Mutations in a minibinder against a DUF2283 domain-containing protein

A phenylalanine on a β-strand of the target, a DUF2283 domain-containing protein from the DPANN group, meets two helices of a 76-residue minibinder. All complexes described here are computer models, and the outcomes drawn from them are predictions rather than measurements.

Target sequence: MLRKFNFDYDFENDSLFLFDPKSKSKASIELDDFIIDFNSHKEVSGIELLNASSFFKGVDLEGKTIDKQMLKGIQDCKIEITPKSNFIMIKFLLLFKSKKLLTTPVFIPTINEPSPAVAY

Starting binder: SRAIEAFFDELREYARGKPKEELRRDLRVLFRTDYGYPPARDRLKDVVADMMRANGETPEEIAEFIAELEAAIAAQ

Backbone model:
Amino acid sequence: MLRKFNFDYDFENDSLFLFDPKSKSKASIELDDFIIDFNSHKEVSGIELLNASSFFKGVDLEGKTIDKQMLKGIQDCKIEITPKSNFIMIKFLLLFKSKKLLTTPVFIPTINEPSPAVAY
Amino acid sequence: SRAIEAFFDELREYARGKPKEELRRDLRVLFRTDYGYPPARDRLKDVVADMMRANGETPEEIAEFIAELEAAIAAQ
Repeated sequence: MLRKFNFDYDFENDSLFLFDPKSKSKASIELDDFIIDFNSHKEVSGIELLNASSFFKGVDLEGKTIDKQMLKGIQDCKIEITPKSNFIMIKFLLLFKSKKLLTTPVFIPTINEPSPAVAY
Repeated sequence: SRAIEAFFDELREYARGKPKEELRRDLRVLFRTDYGYPPARDRLKDVVADMMRANGETPEEIAEFIAELEAAIAAQ
């Protein structure tokens, strides 16, 4: 299902935070630079990507066009979450000021067990 | 472990019938991800090769693409 999330890019720390403001995080999984939050219904409620410019630069089909300055220019963000038997596929859809549309998946093995989320 | 191998087995099935360039995008993400067990990079090379083979790519195409993936990691 394609969902529109709110987003915040922290330029200083190079982190991208996607979140559903109407969903309360109860647990999370950490995988590589991703922190994925789940609500009490085991639905994704938030995603934090650390070192975001490095991640998108490494996976961009057009090569090294993505940097921190470009991430400041995100105009819209949607995610698509596809549960499978042994993994969850999370697909990012990012629209930039340049009209560039970046689509990239992340594969999260279901063997990772969520921990209780720490309130901040 | 047996759980991580089930994940890899399902990835092989996921690869079947995907458009070639879409699969290659997915493989770039898969290969760079740290799944937290050693020697994950070497095992991921095998998984990438299996996924490309399942999608009908030739041994030469597979070797060339894996070299690209390794070069991208080394350039980090």

That phenylalanine is target F107. With target F87, it receives F7, L11 and Y14 from binder helix 1, while binder E10 hydrogen-bonds to the loop at target S85 and N86. Helix 2 lies across target L31, F55, V59, L61 and P105. Below, residues belong to the binder unless assigned to the target. Each mutant is made from, and compared with, the parent sequence, meaning the best design so far.

1. E10Q+R28F ranks far below the starting binder. In helix 1, glutamine keeps the hydrogen bonds to target N86 but loses the one to the backbone of target S85. In helix 2, R28 rests against target L61, whereas phenylalanine only grazes target G58 and V59. Either loss could be responsible.

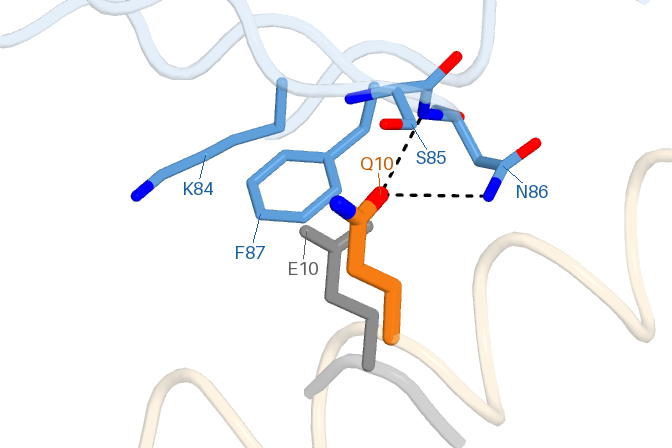
E10Q beside target S85, N86 and F87, with the old side chain in gray, the new one in orange and target residues in blue. Each close-up shows one of several predicted models, with close polar atoms joined by dashes; the discussion ignores those that don't recur across predictions.

2. D34F strengthens the modelled interaction and is carried forward. This helix 2 position gives up a backbone hydrogen bond and packing with target D32 and settles against target L31 and P109. Replacing an acid next to another acid with a ring on nonpolar surface probably explains the gain, even though Y35 loses its hydrogen bond to the target backbone.

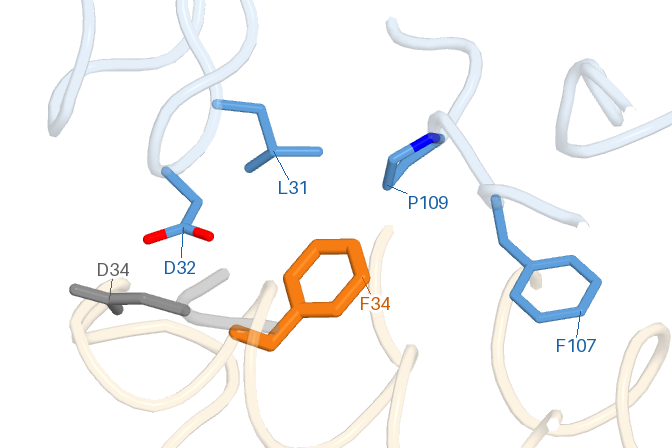
D34F with target L31, D32, F107 and P109.

3. F7V+E10V underperforms badly in silico. In the parent sequence, F7 spans target F87, F107 and P109, and E10 bonds to the adjoining loop. Valine offers neither a broad ring nor a polar side chain, but the mutant cannot be placed reliably, so its contacts provide no explanation.

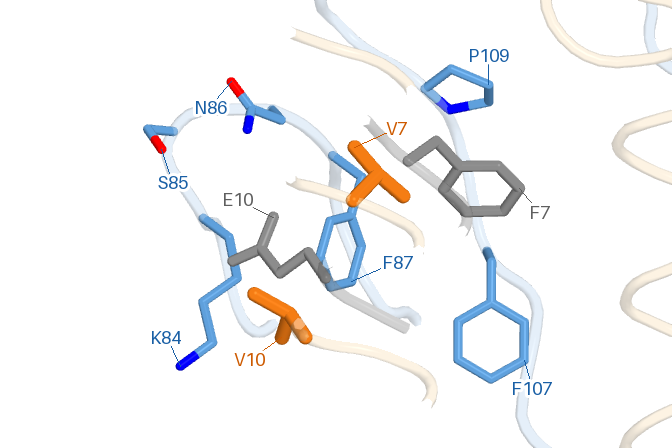
F7V+E10V with target S85, N86, F87, F107 and P109.

4. With V29R, the modelled interaction gets much weaker. V29, in helix 2, sits among target F55, V59, V106 and F107. Arginine forms a salt bridge with target D32 but leaves target V59 and F107, and R32 loses contacts with target S54 and F55. A long, charged side chain appears ill-suited to this hydrophobic patch.

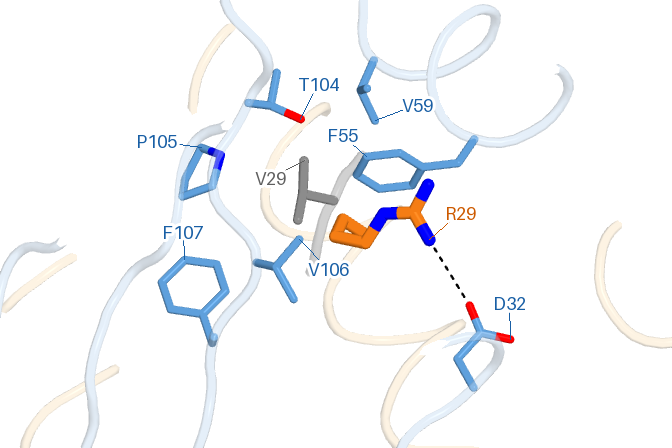
V29R with target D32, F55, V59, V106 and F107.

5. A6S+V29I scores far below the parent sequence. Position 6, in helix 1, only brushes target N86 as either residue. Isoleucine keeps target V59 and V106 but exchanges target F55 and F107 for T104. One extra carbon may spoil the fit, although an effect of serine on the helix cannot be excluded.

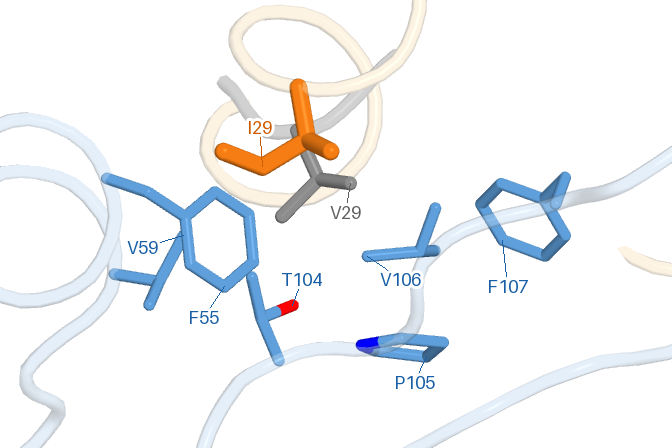
V29I with target F55, V59, T104, V106 and F107.

6. L30V+D42E ranks higher and becomes the parent sequence. In helix 2, L30 has no persistent contact with the target, whereas valine lies against target F107. Position 42, in helix 3, stays off the interface. The added nonpolar contact is a plausible cause, but neither mutation is tested alone.

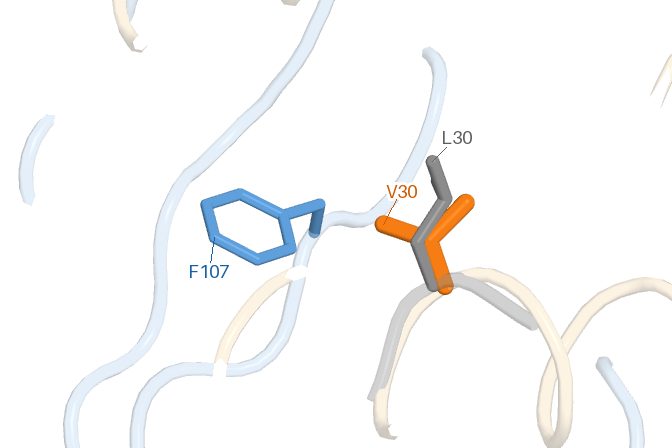
L30V with target F107.

7. L11M ranks lower. Methionine preserves the contact that this helix 1 leucine makes with target F107 and also reaches target F87. The contacts do not explain the decline; one possibility is the cost of ordering a more flexible side chain.

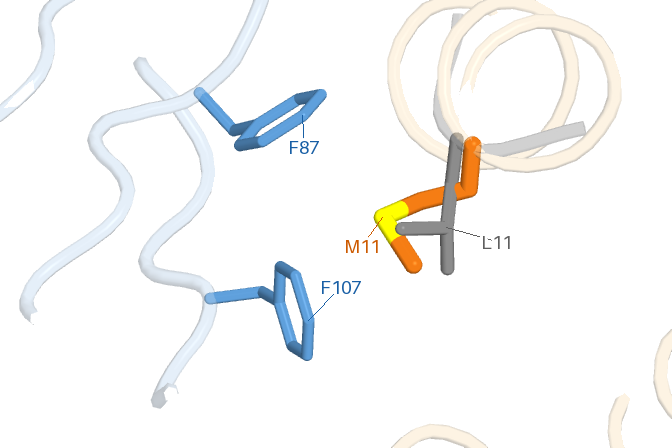
L11M with target F87 and F107.

8. R28K+F34A greatly weakens the modelled interaction. Lysine loses the arginine's contact with target V59 and scarcely reaches target G58, while alanine abandons target L31 and P109. Removal of the ring fits the earlier benefit of D34F, though R28K may share the blame.

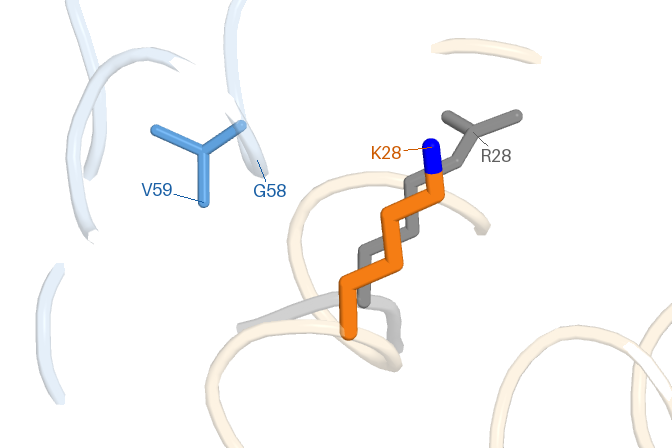
R28K with target G58 and V59.

9. D26N underperforms the parent sequence in silico. Both side chains lie against target F107 from helix 2, so the direct contact does not account for the result. Removing the charge may instead disturb the nearby arginines: R25 moves from target D60 to target L61 and T104, and R28 leaves target V59.

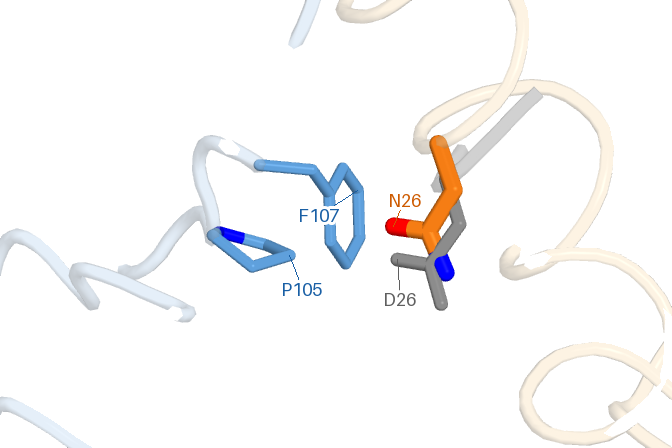
D26N with target P105 and F107.

10. R28Y+R32I ranks about level with the parent sequence, which is retained. Tyrosine maintains contact with target V59 and adds target G58. One helical turn along, isoleucine forfeits the hydrogen bonds to target S54 and the packing against target F55, and just skims target D32. Those contacts may be dispensable, or the tyrosine may compensate.

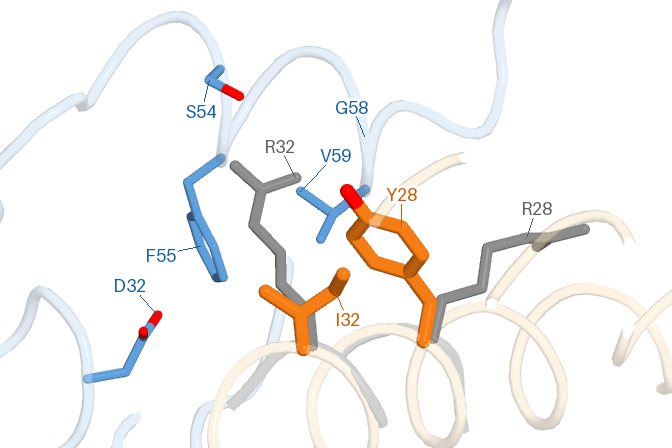
R28Y+R32I with target D32, S54, F55, G58 and V59.

11. F7K ranks far worse. Lysine still meets target P109 and hydrogen-bonds to the backbone of target N86 and T110, but contact with target F87 and F107 disappears from this position. The single mutation suggests that new polar bonds cannot replace aromatic packing here.

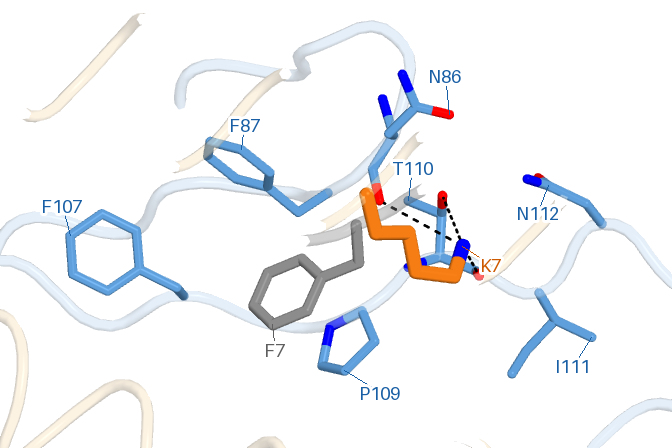
F7K with target N86, F87, F107, P109 and T110.

12. For F7Y+R32F, the modelled interaction is much weaker. Tyrosine keeps the partners of F7 and adds a hydrogen bond to the backbone of target F107. F32 gives up the bonds to target S54 and covers target F55, G58 and V59, while V29 loses target F55. Burial of a hydroxyl or displacement along helix 2 could be costly, but the two are not separated.

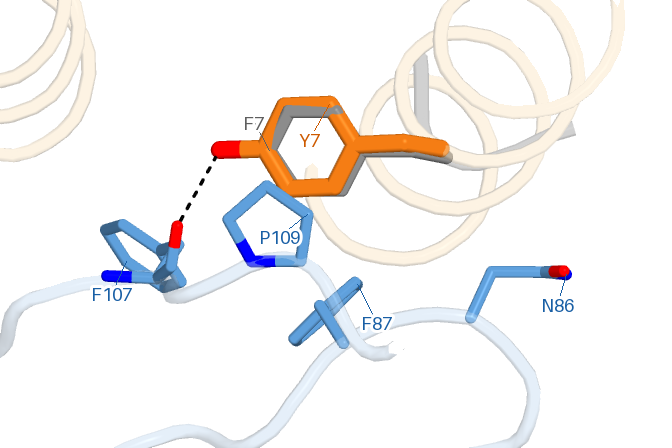
F7Y with target N86, F87, F107 and P109.

13. Y14M+E21Q scores below the parent sequence. In helix 1, methionine retains target F87 and F107 but not target M89, which the tyrosine reaches. Position 21, in helix 2, remains at the fringe of target L61. Reduced coverage at position 14 seems the likelier cause, though it is not isolated.

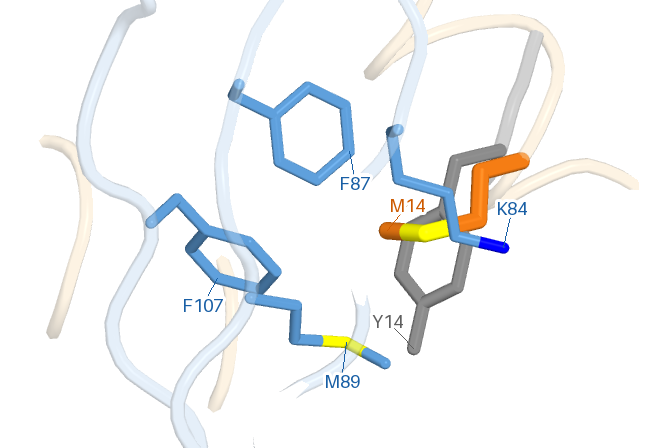
Y14M with target K84, F87, M89 and F107.

14. R32I alone leaves the ranking essentially unchanged and is not adopted. Isoleucine loses the hydrogen bonds to target S54 and this time lies against target F55, G58 and V59. Nonpolar contact apparently can stand in for those bonds, without a net gain.

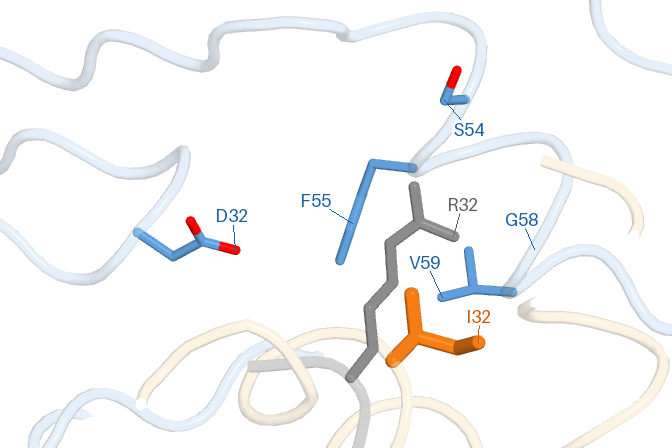
R32I with target S54, F55, G58 and V59.

15. R25L+K45E outperforms the parent sequence in silico and replaces it. In helix 2, leucine keeps target D60 and P105, loses a hydrogen bond to the backbone of target T103 and gains target V59, which R32 now touches too. A compact hydrophobic residue may suit this surface better. Position 45, in helix 3, makes no lasting target contact, but its charge reversal could also contribute.

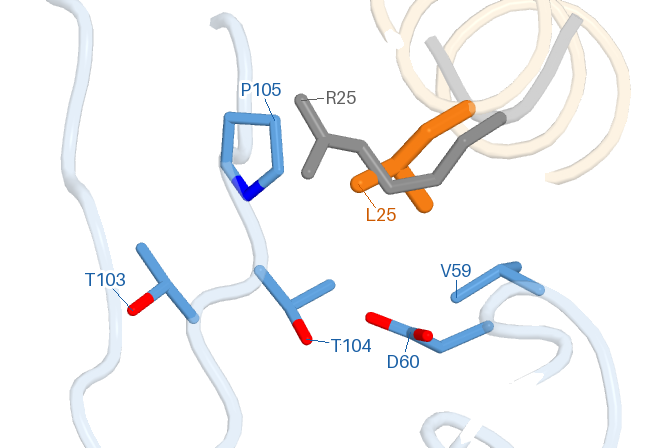
R25L with target V59, D60, T103 and P105.

16. V29N+F34Y ranks much lower. Asparagine trades packing against target F55, V59 and V106 for hydrogen bonds to target T104 and the backbone of target P105. Tyrosine keeps target L31 and P109 and bonds to the backbone of target F107. Lost hydrophobic contact at position 29 would fit the other mutants there, but F34Y may carry its own cost.

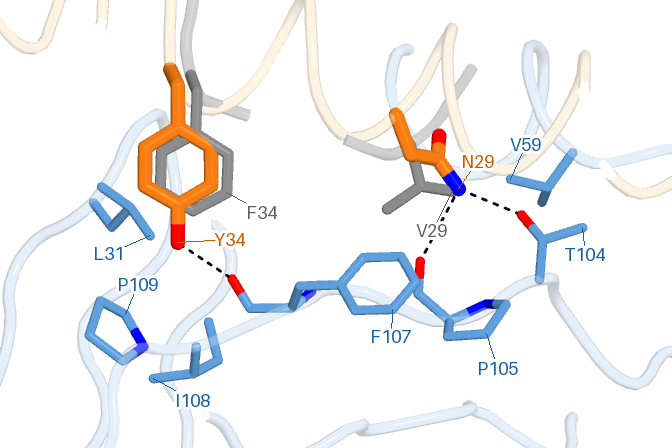
V29N+F34Y with target L31, V59, T104, P105, F107 and P109.

17. The modelled interaction gets far weaker with R28M. Arginine spans target V59 and L61 in the current parent sequence, whereas methionine holds only the latter, and neighbouring V29 loses target F55 and V106. Since the tolerated Y28 also reaches target V59, that contact may help to seat helix 2.

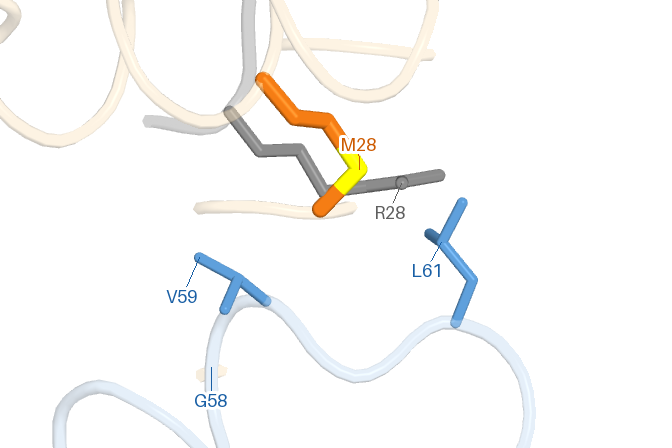
R28M with target G58, V59 and L61.

18. E10A+Y37L scores far below the parent sequence. Alanine still touches target N86 and F87 but makes none of the glutamate's hydrogen bonds. Y37, in a binder loop, has no stable target contact, and leucine only grazes target L31. The missing bonds are a likely cause, though the loop mutation may add to it.

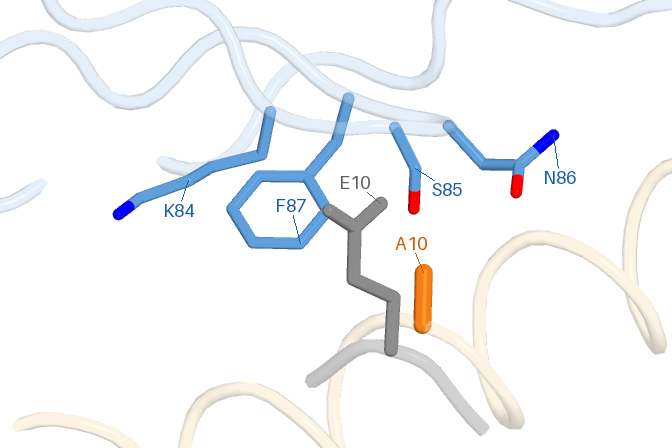
E10A with target K84, S85, N86 and F87.

19. Y37I ranks worse. Isoleucine finds target Y120 where tyrosine has no consistent partner, while V29 loses target V106. The new contact does not explain the decline; the tyrosine may support the binder's own structure.

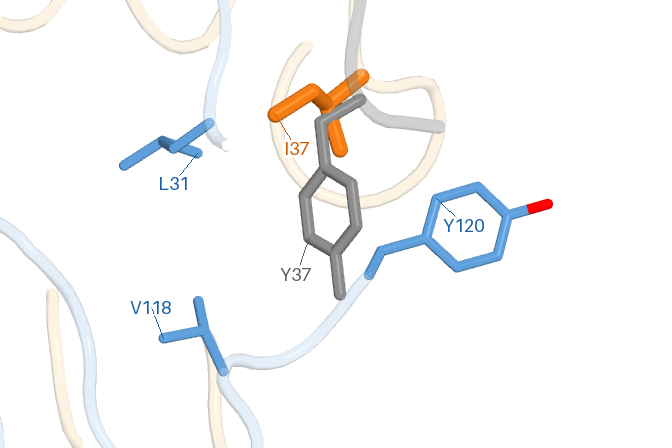
Y37I with target L31, V118 and Y120.

The best design overall carries R25L+L30V+D34F+D42E+K45E. It ranks far above the starting binder, and its interface is predicted with confidence.

Final binder: SRAIEAFFDELREYARGKPKEELRLDLRVVFRTFYGYPPARERLEDVVADMMRANGETPEEIAEFIAELEAAIAAQ

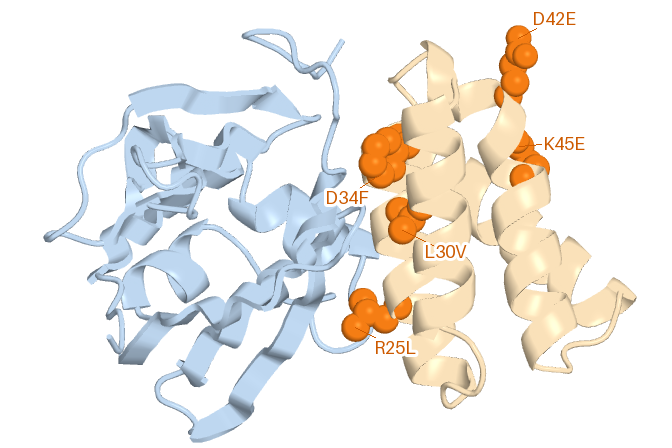
The final complex, with the target in pale blue, the binder in pale orange and side chains that differ from the start as orange spheres.

Against this target, the predictions favor close hydrophobic packing around target F107, with a polar attachment to one side. On helix 1, this means phenylalanine at position 7 against target F87, F107 and P109, leucine at 11 and probably tyrosine at 14, reaching target M89. Glutamate at 10 bonds to target S85 and N86 and appears preferred, although it is only ever replaced alongside another mutation.

On helix 2, the predictions favor valine at 29 among target F55, V59 and V106, phenylalanine at 34 against target L31 and P109, and aspartate at 26. Position 28 appears to need a side chain that rests on target V59, such as arginine or possibly tyrosine, while 32 accepts arginine or isoleucine. Leucine at 25 and valine at 30 add nonpolar contact, each supported only as part of a pair. The changes to avoid are larger or polar residues at 29, methionine at 11 or 28, and loss of the rings at 7, 34 and loop position 37. In these models, a new hydrogen bond or salt bridge does not repay lost packing at position 7 or 29.